Designing a minibinder against an HxlR-type helix-turn-helix protein

A phenylalanine on a target helix lies at the heart of this site, within reach of both helices of a 64-residue minibinder. The target is an HTH hxlR-type domain-containing protein from the Terrabacteria group. Every structure and binding effect described here is computed, not measured.

Target sequence: MKECDCLRRNEEQKCFVAVNEALQVIHNKWAFQVITQLYYSRQRFNQLRRNVGDLSVKSLIDTLRHLEQLQIVNREVYPTIPVSVEYSLTEKGKEYRKVLLQMREWGEKWMLDSENAERQ

Starting binder: PASGLTIEEVLARSAKTQERLISDMDELAKSSDKKEKRRLKRDILTMFDLILFYFDEIEDHKKQ

A model of the two together, with the target as the first chain:
């Protein structure tokens, strides 16, 4: 019983950290747009900067570093002259669409329940 | 693609929808008016529907 409670609380804390990281990605418009661009195709840094639009070089670098740390984006370095770097979604990053779907379904279910309760 | 949108149009529309979603979420967090909260919650769900639709469109374009 006590060992079960300790393991359960440790797993709940790890789950909260992971959920919080996922929520931060949605609320960060640059991260969200980068994920959407890379969902279409892998891209080099300058290509991605042009496609995402009016963010600074620093902001894009910081966003990509954060997504790489979360294992959402993969970074590959090619020994060309000059060196080229490509970004792509990992399998974890491709699953972000599923996260959005689940959030949408959960929100619809509970919003409708709230509206029905108010109508009573 | 079923919508007739180019990939560039799909990605641009997705980006605008994502910006509106974030704006709605920020407004919802600040709002104390029940009627405005209901409007924002419905708009947020609509933004999710559009974003998911644009992901489907991206998949269709990748098959081309």

That phenylalanine is target Phe32. The binder's first helix initially runs along the target from His27 to Tyr40. Its second helix meets Phe32, Tyr39 and Tyr40, and also follows another target helix, which carries Arg97, Leu100, Arg104 and Met111. Each candidate adds mutations to the current lead, the best binder so far.

1. Leu11Tyr, Leu45Lys and Leu52Ala make a candidate far inferior by the score to the starting binder. Originally, Leu11 rests on target Thr36, Leu45 on Gly107, Glu108 and Met111, and Leu52 on Leu100, Leu101 and Arg104. The mutant cannot be placed reliably, so its contacts are unknown. Lost hydrophobic packing is a plausible cause, but no single mutation can be blamed.

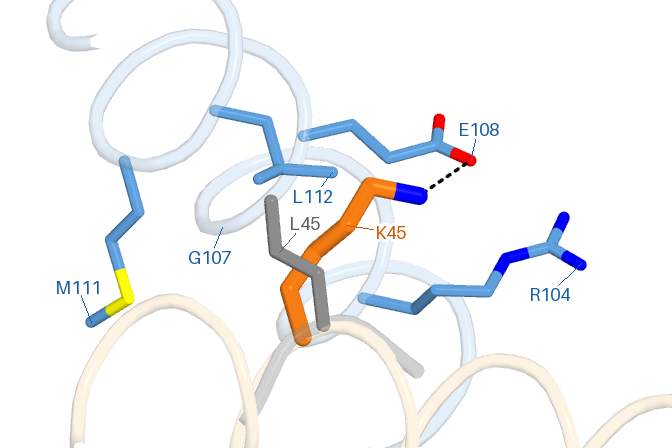
Leu45Lys near target Gly107, Glu108 and Met111, with the old side chain gray, the new one orange and target residues blue. In every panel, a dashed line is a polar contact in that particular model; the description keeps to bonds found in a majority of the models.

2. With Ala15Arg, Asp26Asn and Arg42Ile, predicted affinity falls. On the first helix, position 15 still touches target Gln33, and position 26 still hydrogen-bonds to His27. On the second, Ile42 gives up the arginine's contact with target Met111 and its salt bridge to Glu115, which may explain the decline. The starting binder remains the current lead.

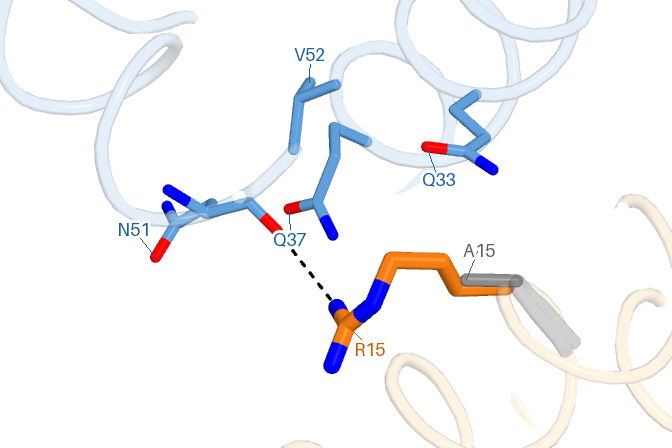
Ala15Arg beside target Gln33 and Gln37.

3. Ser14Met alone is superior by the score. The first-helix serine only grazes target Thr36, whereas methionine lies against both Thr36 and Phe32, suggesting that its long nonpolar chain fills unused space. Nearby, binder Gln18 trades hydrogen bonds with target Thr36 and the Gln33 backbone for bonds to the backbone of Ile26 and Asn28. Binder Leu21 gains contact with target Ile26, while Ile22 leaves Lys29. This candidate becomes the current lead.

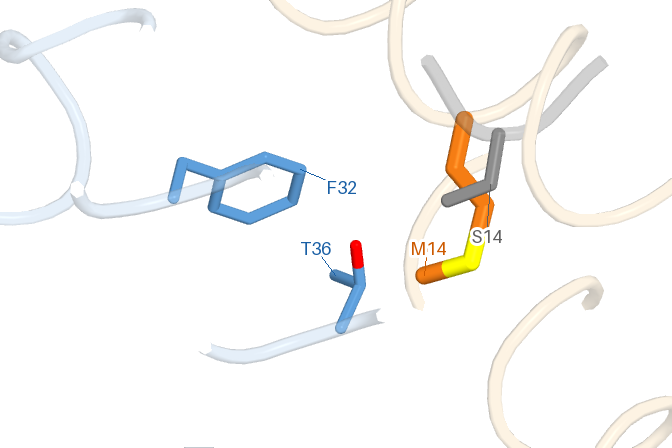
Ser14Met beside target Phe32 and Thr36.

4. Met14Gln and Glu59Trp together make predicted affinity fall steeply. No dependable binding geometry emerges. Glutamine puts a polar amide where methionine covers target Phe32 and Thr36, and bulky tryptophan replaces a second-helix glutamate that hydrogen-bonds to target Tyr39. Either could be responsible.

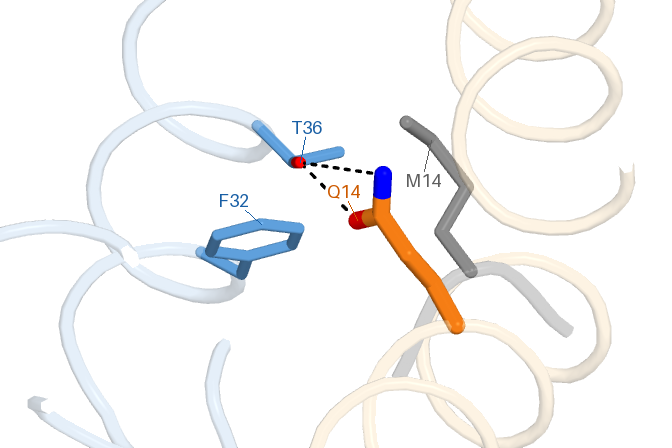
Met14Gln beside target Phe32 and Thr36.

5. When Leu11Phe is paired with Gln18Arg, predicted affinity rises. Leu11 touches target Thr36 and Gln37, while phenylalanine reaches Gln37 and Tyr40, a suitable partner for an aromatic ring. Arg18 loses the hydrogen bond to the target backbone at Asn28 but keeps that at Ile26, and it lies against Ile26 as well as Lys29 and Phe32. Binder Phe55 also gains contact with Thr36. Both first-helix mutations are carried forward, though this comparison cannot divide the credit.

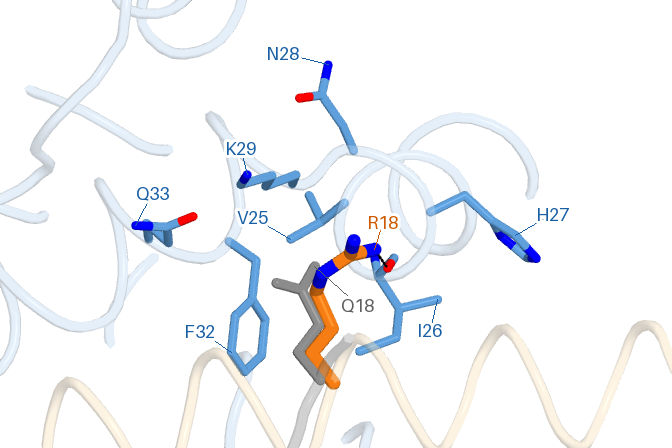
Gln18Arg among target Ile26, Asn28, Lys29 and Phe32.

6. The combination of Phe11Ile, Arg18His and Leu45Tyr is far inferior by the score. Ile11 keeps target Gln37 but loses Tyr40. His18 retains the backbone hydrogen bond to Ile26 without packing against that residue, and Tyr45 exchanges target Gly107 for Arg104. Elsewhere, binder Leu21 loses Ile26, and Phe55 shifts from target Leu100 to Tyr96. The cost may be spread across both helices.

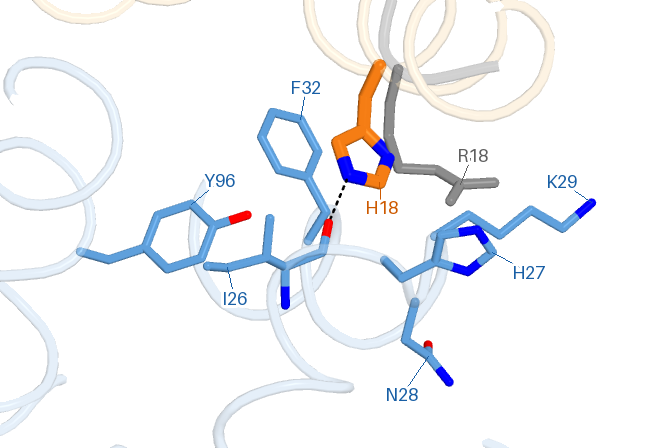
Arg18His among target Ile26, Lys29 and Phe32.

7. Ala15Asn, Ile22Gly and Lys41Tyr lower predicted affinity. Positions 15 and 41 keep their target partners, Gln33 and Met111, but Gly22 hardly reaches His27, on which isoleucine rests. Binder Leu45 picks up target Arg104, and Arg38 loses Glu115. Glycine removes a side chain and tends to destabilize helices, making it a reasonable but unproven suspect.

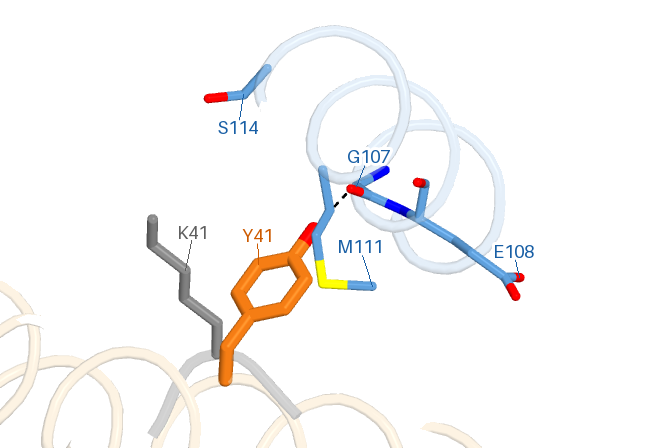
Lys41Tyr near target Glu108, Met111 and Ser114.

8. With Phe48Glu and Ile58Val, both on the second helix, predicted affinity falls sharply. In the current lead, Phe48 lies against target Met103 and Arg104, and Ile58 against Tyr39 and Tyr40. The mutant's placement is uncertain. Partly burying a carboxylate probably costs more than a nearby arginine repays, and valine offers the tyrosines less surface.

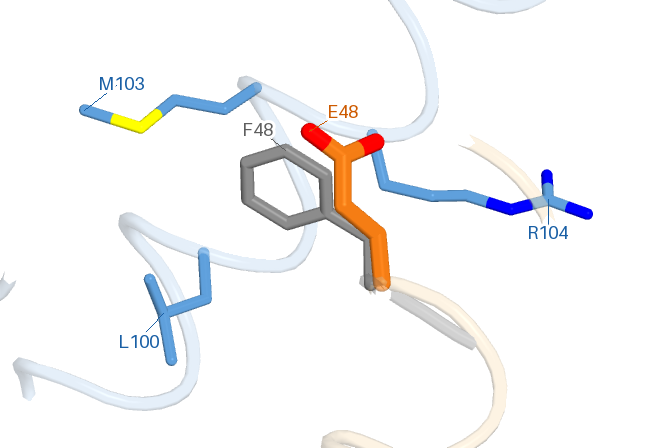
Phe48Glu laid onto the earlier design's pose, with target Leu100, Met103 and Arg104.

9. Arg42Asp, Leu52Ser and Lys62Phe yield a candidate far inferior by the score. It has no trustworthy modelled complex, so we reason from what is removed. Arg42 only brushes the target in the current lead, but Leu52 nestles against target Leu100, Leu101 and Arg104, a largely nonpolar setting that should suit serine poorly. Lys62 touches target Tyr40 and hydrogen-bonds to the Tyr39 backbone, a bond that a phenylalanine side chain cannot make.

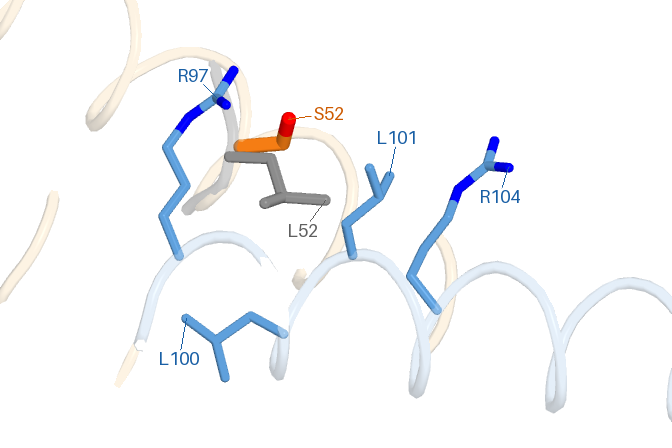
Leu52Ser laid onto the earlier design's pose, with target Leu100, Leu101 and Arg104.

10. Ile7Trp and Leu52Tyr bring a large fall in predicted affinity. Ile7 normally meets target Tyr40, and Leu52 the patch around Leu100 and Leu101; where the new rings would sit is unresolved. They may simply be too big. Smaller and larger replacements for Leu52 have now accompanied steep declines, hinting at a close fit, although none is tested alone.

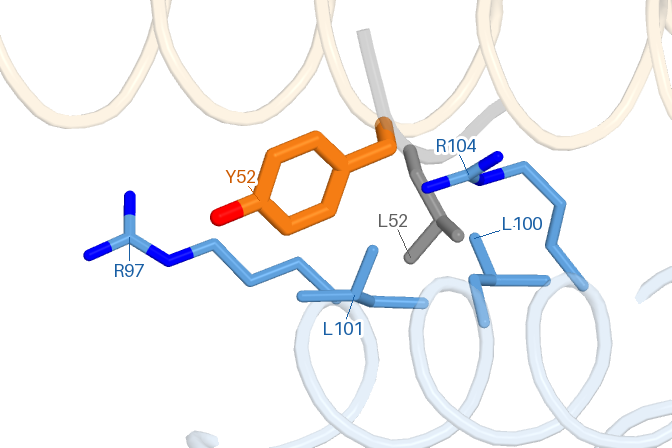
Leu52Tyr beside target Arg97, Leu100, Leu101 and Arg104.

11. The candidate carrying Met25Thr, Asp49Gln and Glu59Ile is far inferior by the score. Thr25 loses a marginal contact with target His27. Gln49 still touches target Arg104, but a neutral hydrogen bond replaces the salt bridge, and Ile59 touches Tyr39 without hydrogen-bonding to it. Binder Arg18 gains a bond to the His27 backbone. Removing acidic groups from a helix that faces target arginines plausibly outweighs that gain.

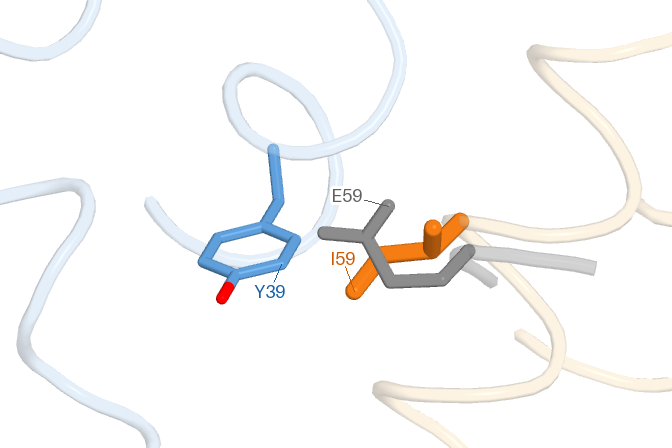
Glu59Ile beside target Tyr39.

12. Arg18Thr by itself makes predicted affinity fall a long way. Arginine hydrogen-bonds to the backbone of target Ile26 and stretches across Ile26, Lys29 and Phe32, whereas the threonine variant finds no convincing position on the target. Short and branched near the backbone, threonine probably cannot span that distance, and it is also less favorable in a helix.

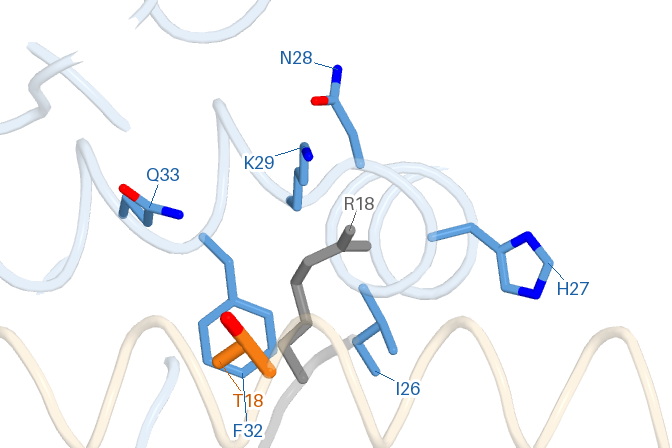
Arg18Thr among target Ile26, Lys29 and Phe32.

13. Phe11Tyr with Asp56Glu is far inferior by the score. In the current lead, Phe11 sits against target Gln37 and Tyr40, and Asp56 forms a salt bridge with Arg97. The mutations add only a hydroxyl and a methylene group. With no reliable structure for the mutant complex, the contacts do not explain so large an effect.

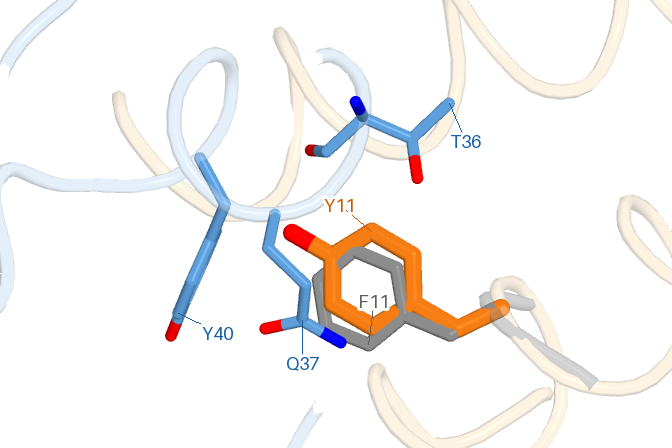
Phe11Tyr laid onto the earlier design's pose, with target Thr36, Gln37 and Tyr40.

14. With Asp24Asn, Arg38Gln and Ile51Leu, predicted affinity rises. Position 24 has no lasting target contact before or after, and Gln38 largely withdraws from target Glu115. On the second helix, Leu51 keeps target Phe32 and adds Leu100, while binder Ile22 gains Ile26. Leucine's different branching may help it bridge the target helices, though its effect is not isolated. All three mutations enter the current lead.

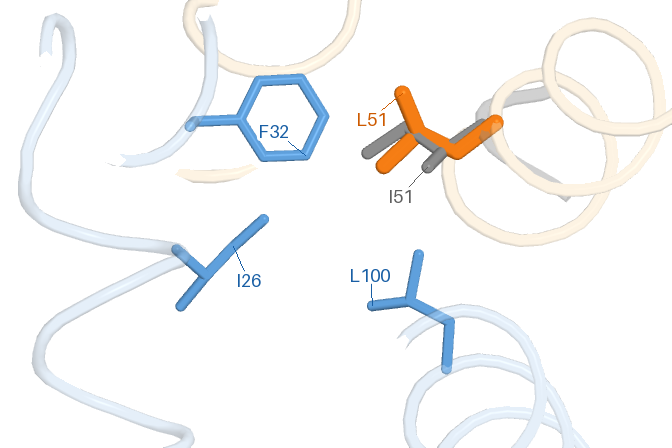
Ile51Leu among target Ile26, Phe32 and Leu100.

15. Arg18Gln, which restores the starting residue, is inferior by the score. Glutamine hydrogen-bonds to the target backbone at Ile26 and Asn28, and binder Glu19 gains a salt bridge with Lys29. However, positions 18 and 22 stop packing against target Ile26, and Leu51 loses Leu100. Arginine's advantage thus seems to lie in packing, which the added polar contacts do not replace.

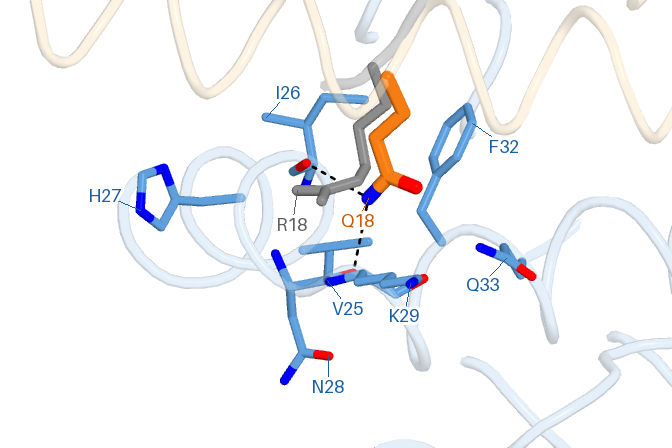
Arg18Gln among target Ile26, Asn28, Lys29 and Phe32.

16. After Ile22Asn, Glu59Asp and His61Lys, predicted affinity falls. Asn22 hydrogen-bonds to target His27 and the Ile26 backbone but gives up nonpolar contact with Ile26. Asp59 keeps its bond to target Tyr39 and adds a salt bridge to Arg97, while Lys61 loses a faint touch on Tyr40. Binder Arg18 gains a bond to the His27 backbone, and Phe55 loses Thr36. Polar groups must shed water to pair up, so the new bonds may not repay the lost packing.

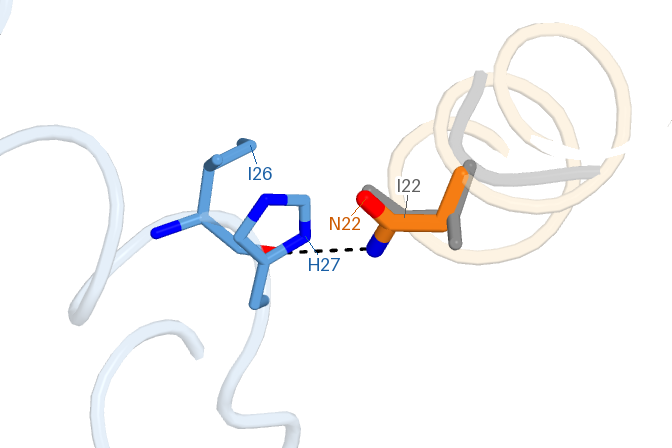
Ile22Asn beside target Ile26 and His27.

17. Phe11Leu and Arg18Gln, both returns to starting residues, are together far inferior by the score. Gln18 makes the same contacts as in candidate 15, with the same accompanying shifts. In addition, Leu11 keeps target Thr36 and Gln37 but misses Tyr40, and binder Met14 loses Phe32. Since the decline exceeds that for Arg18Gln alone, Phe11 appears to make its own contribution, probably by reaching Tyr40.

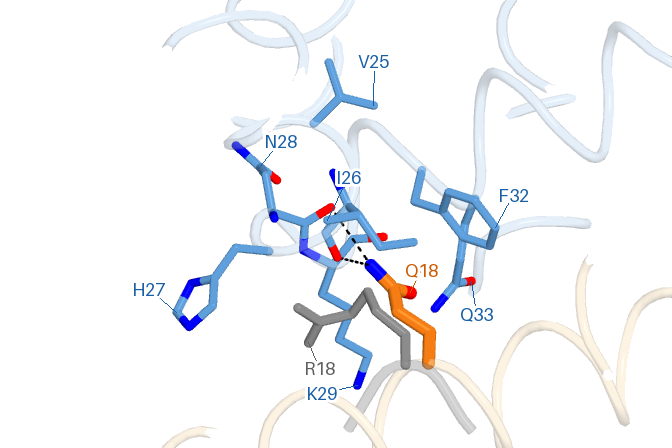
Arg18Gln with target Ile26, Asn28, Lys29 and Phe32 around it.

The best design overall is candidate 14, which is far superior by the score to the starting binder and has a confidently predicted interface. It carries Leu11Phe, Ser14Met, Gln18Arg, Asp24Asn, Arg38Gln and Ile51Leu.

Final binder: PASGLTIEEVFARMAKTRERLISNMDELAKSSDKKEKQRLKRDILTMFDLLLFYFDEIEDHKKQ

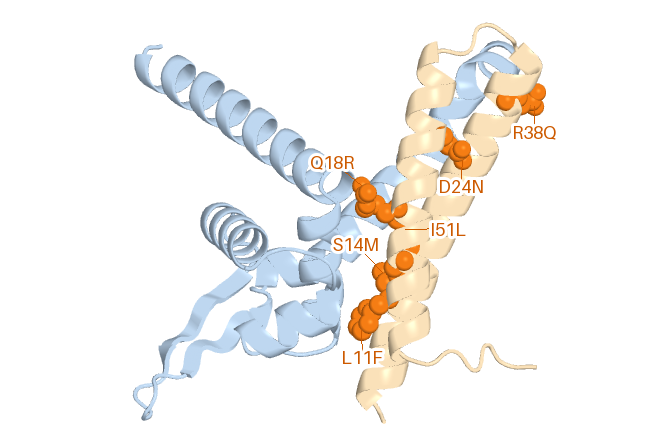
The final complex, with the target pale blue, the binder pale orange and side chains that differ from the start as orange spheres.

On the binder's first helix, the predictions favor side chains long enough to cover the target from Ile26 to Tyr40. The best-supported choices are Met14 against target Phe32 and Thr36, Arg18 combining packing with a backbone hydrogen bond at Ile26, and Phe11 reaching Tyr40. Nonpolar Ile7, Leu21 and Ile22 complete that face of the binder.

On the second helix, where the evidence comes from grouped mutations and modelled contacts, the predictions favor a hydrophobic stripe. Binder Phe48, Leu51, Leu52 and Phe55 surround target Leu100, flanked by binder Leu45 and Ile58. Along its edge, acidic Asp49 and Asp56 pair with target Arg104 and Arg97, while Glu59 and Lys62 hydrogen-bond to Tyr39.

The predictions argue against shortening position 18 and, less directly, against resizing Leu52, putting polar groups into the hydrophobic stripe or neutralizing its acidic edge. They also discourage trading nonpolar packing for extra hydrogen bonds and salt bridges, especially around target Ile26.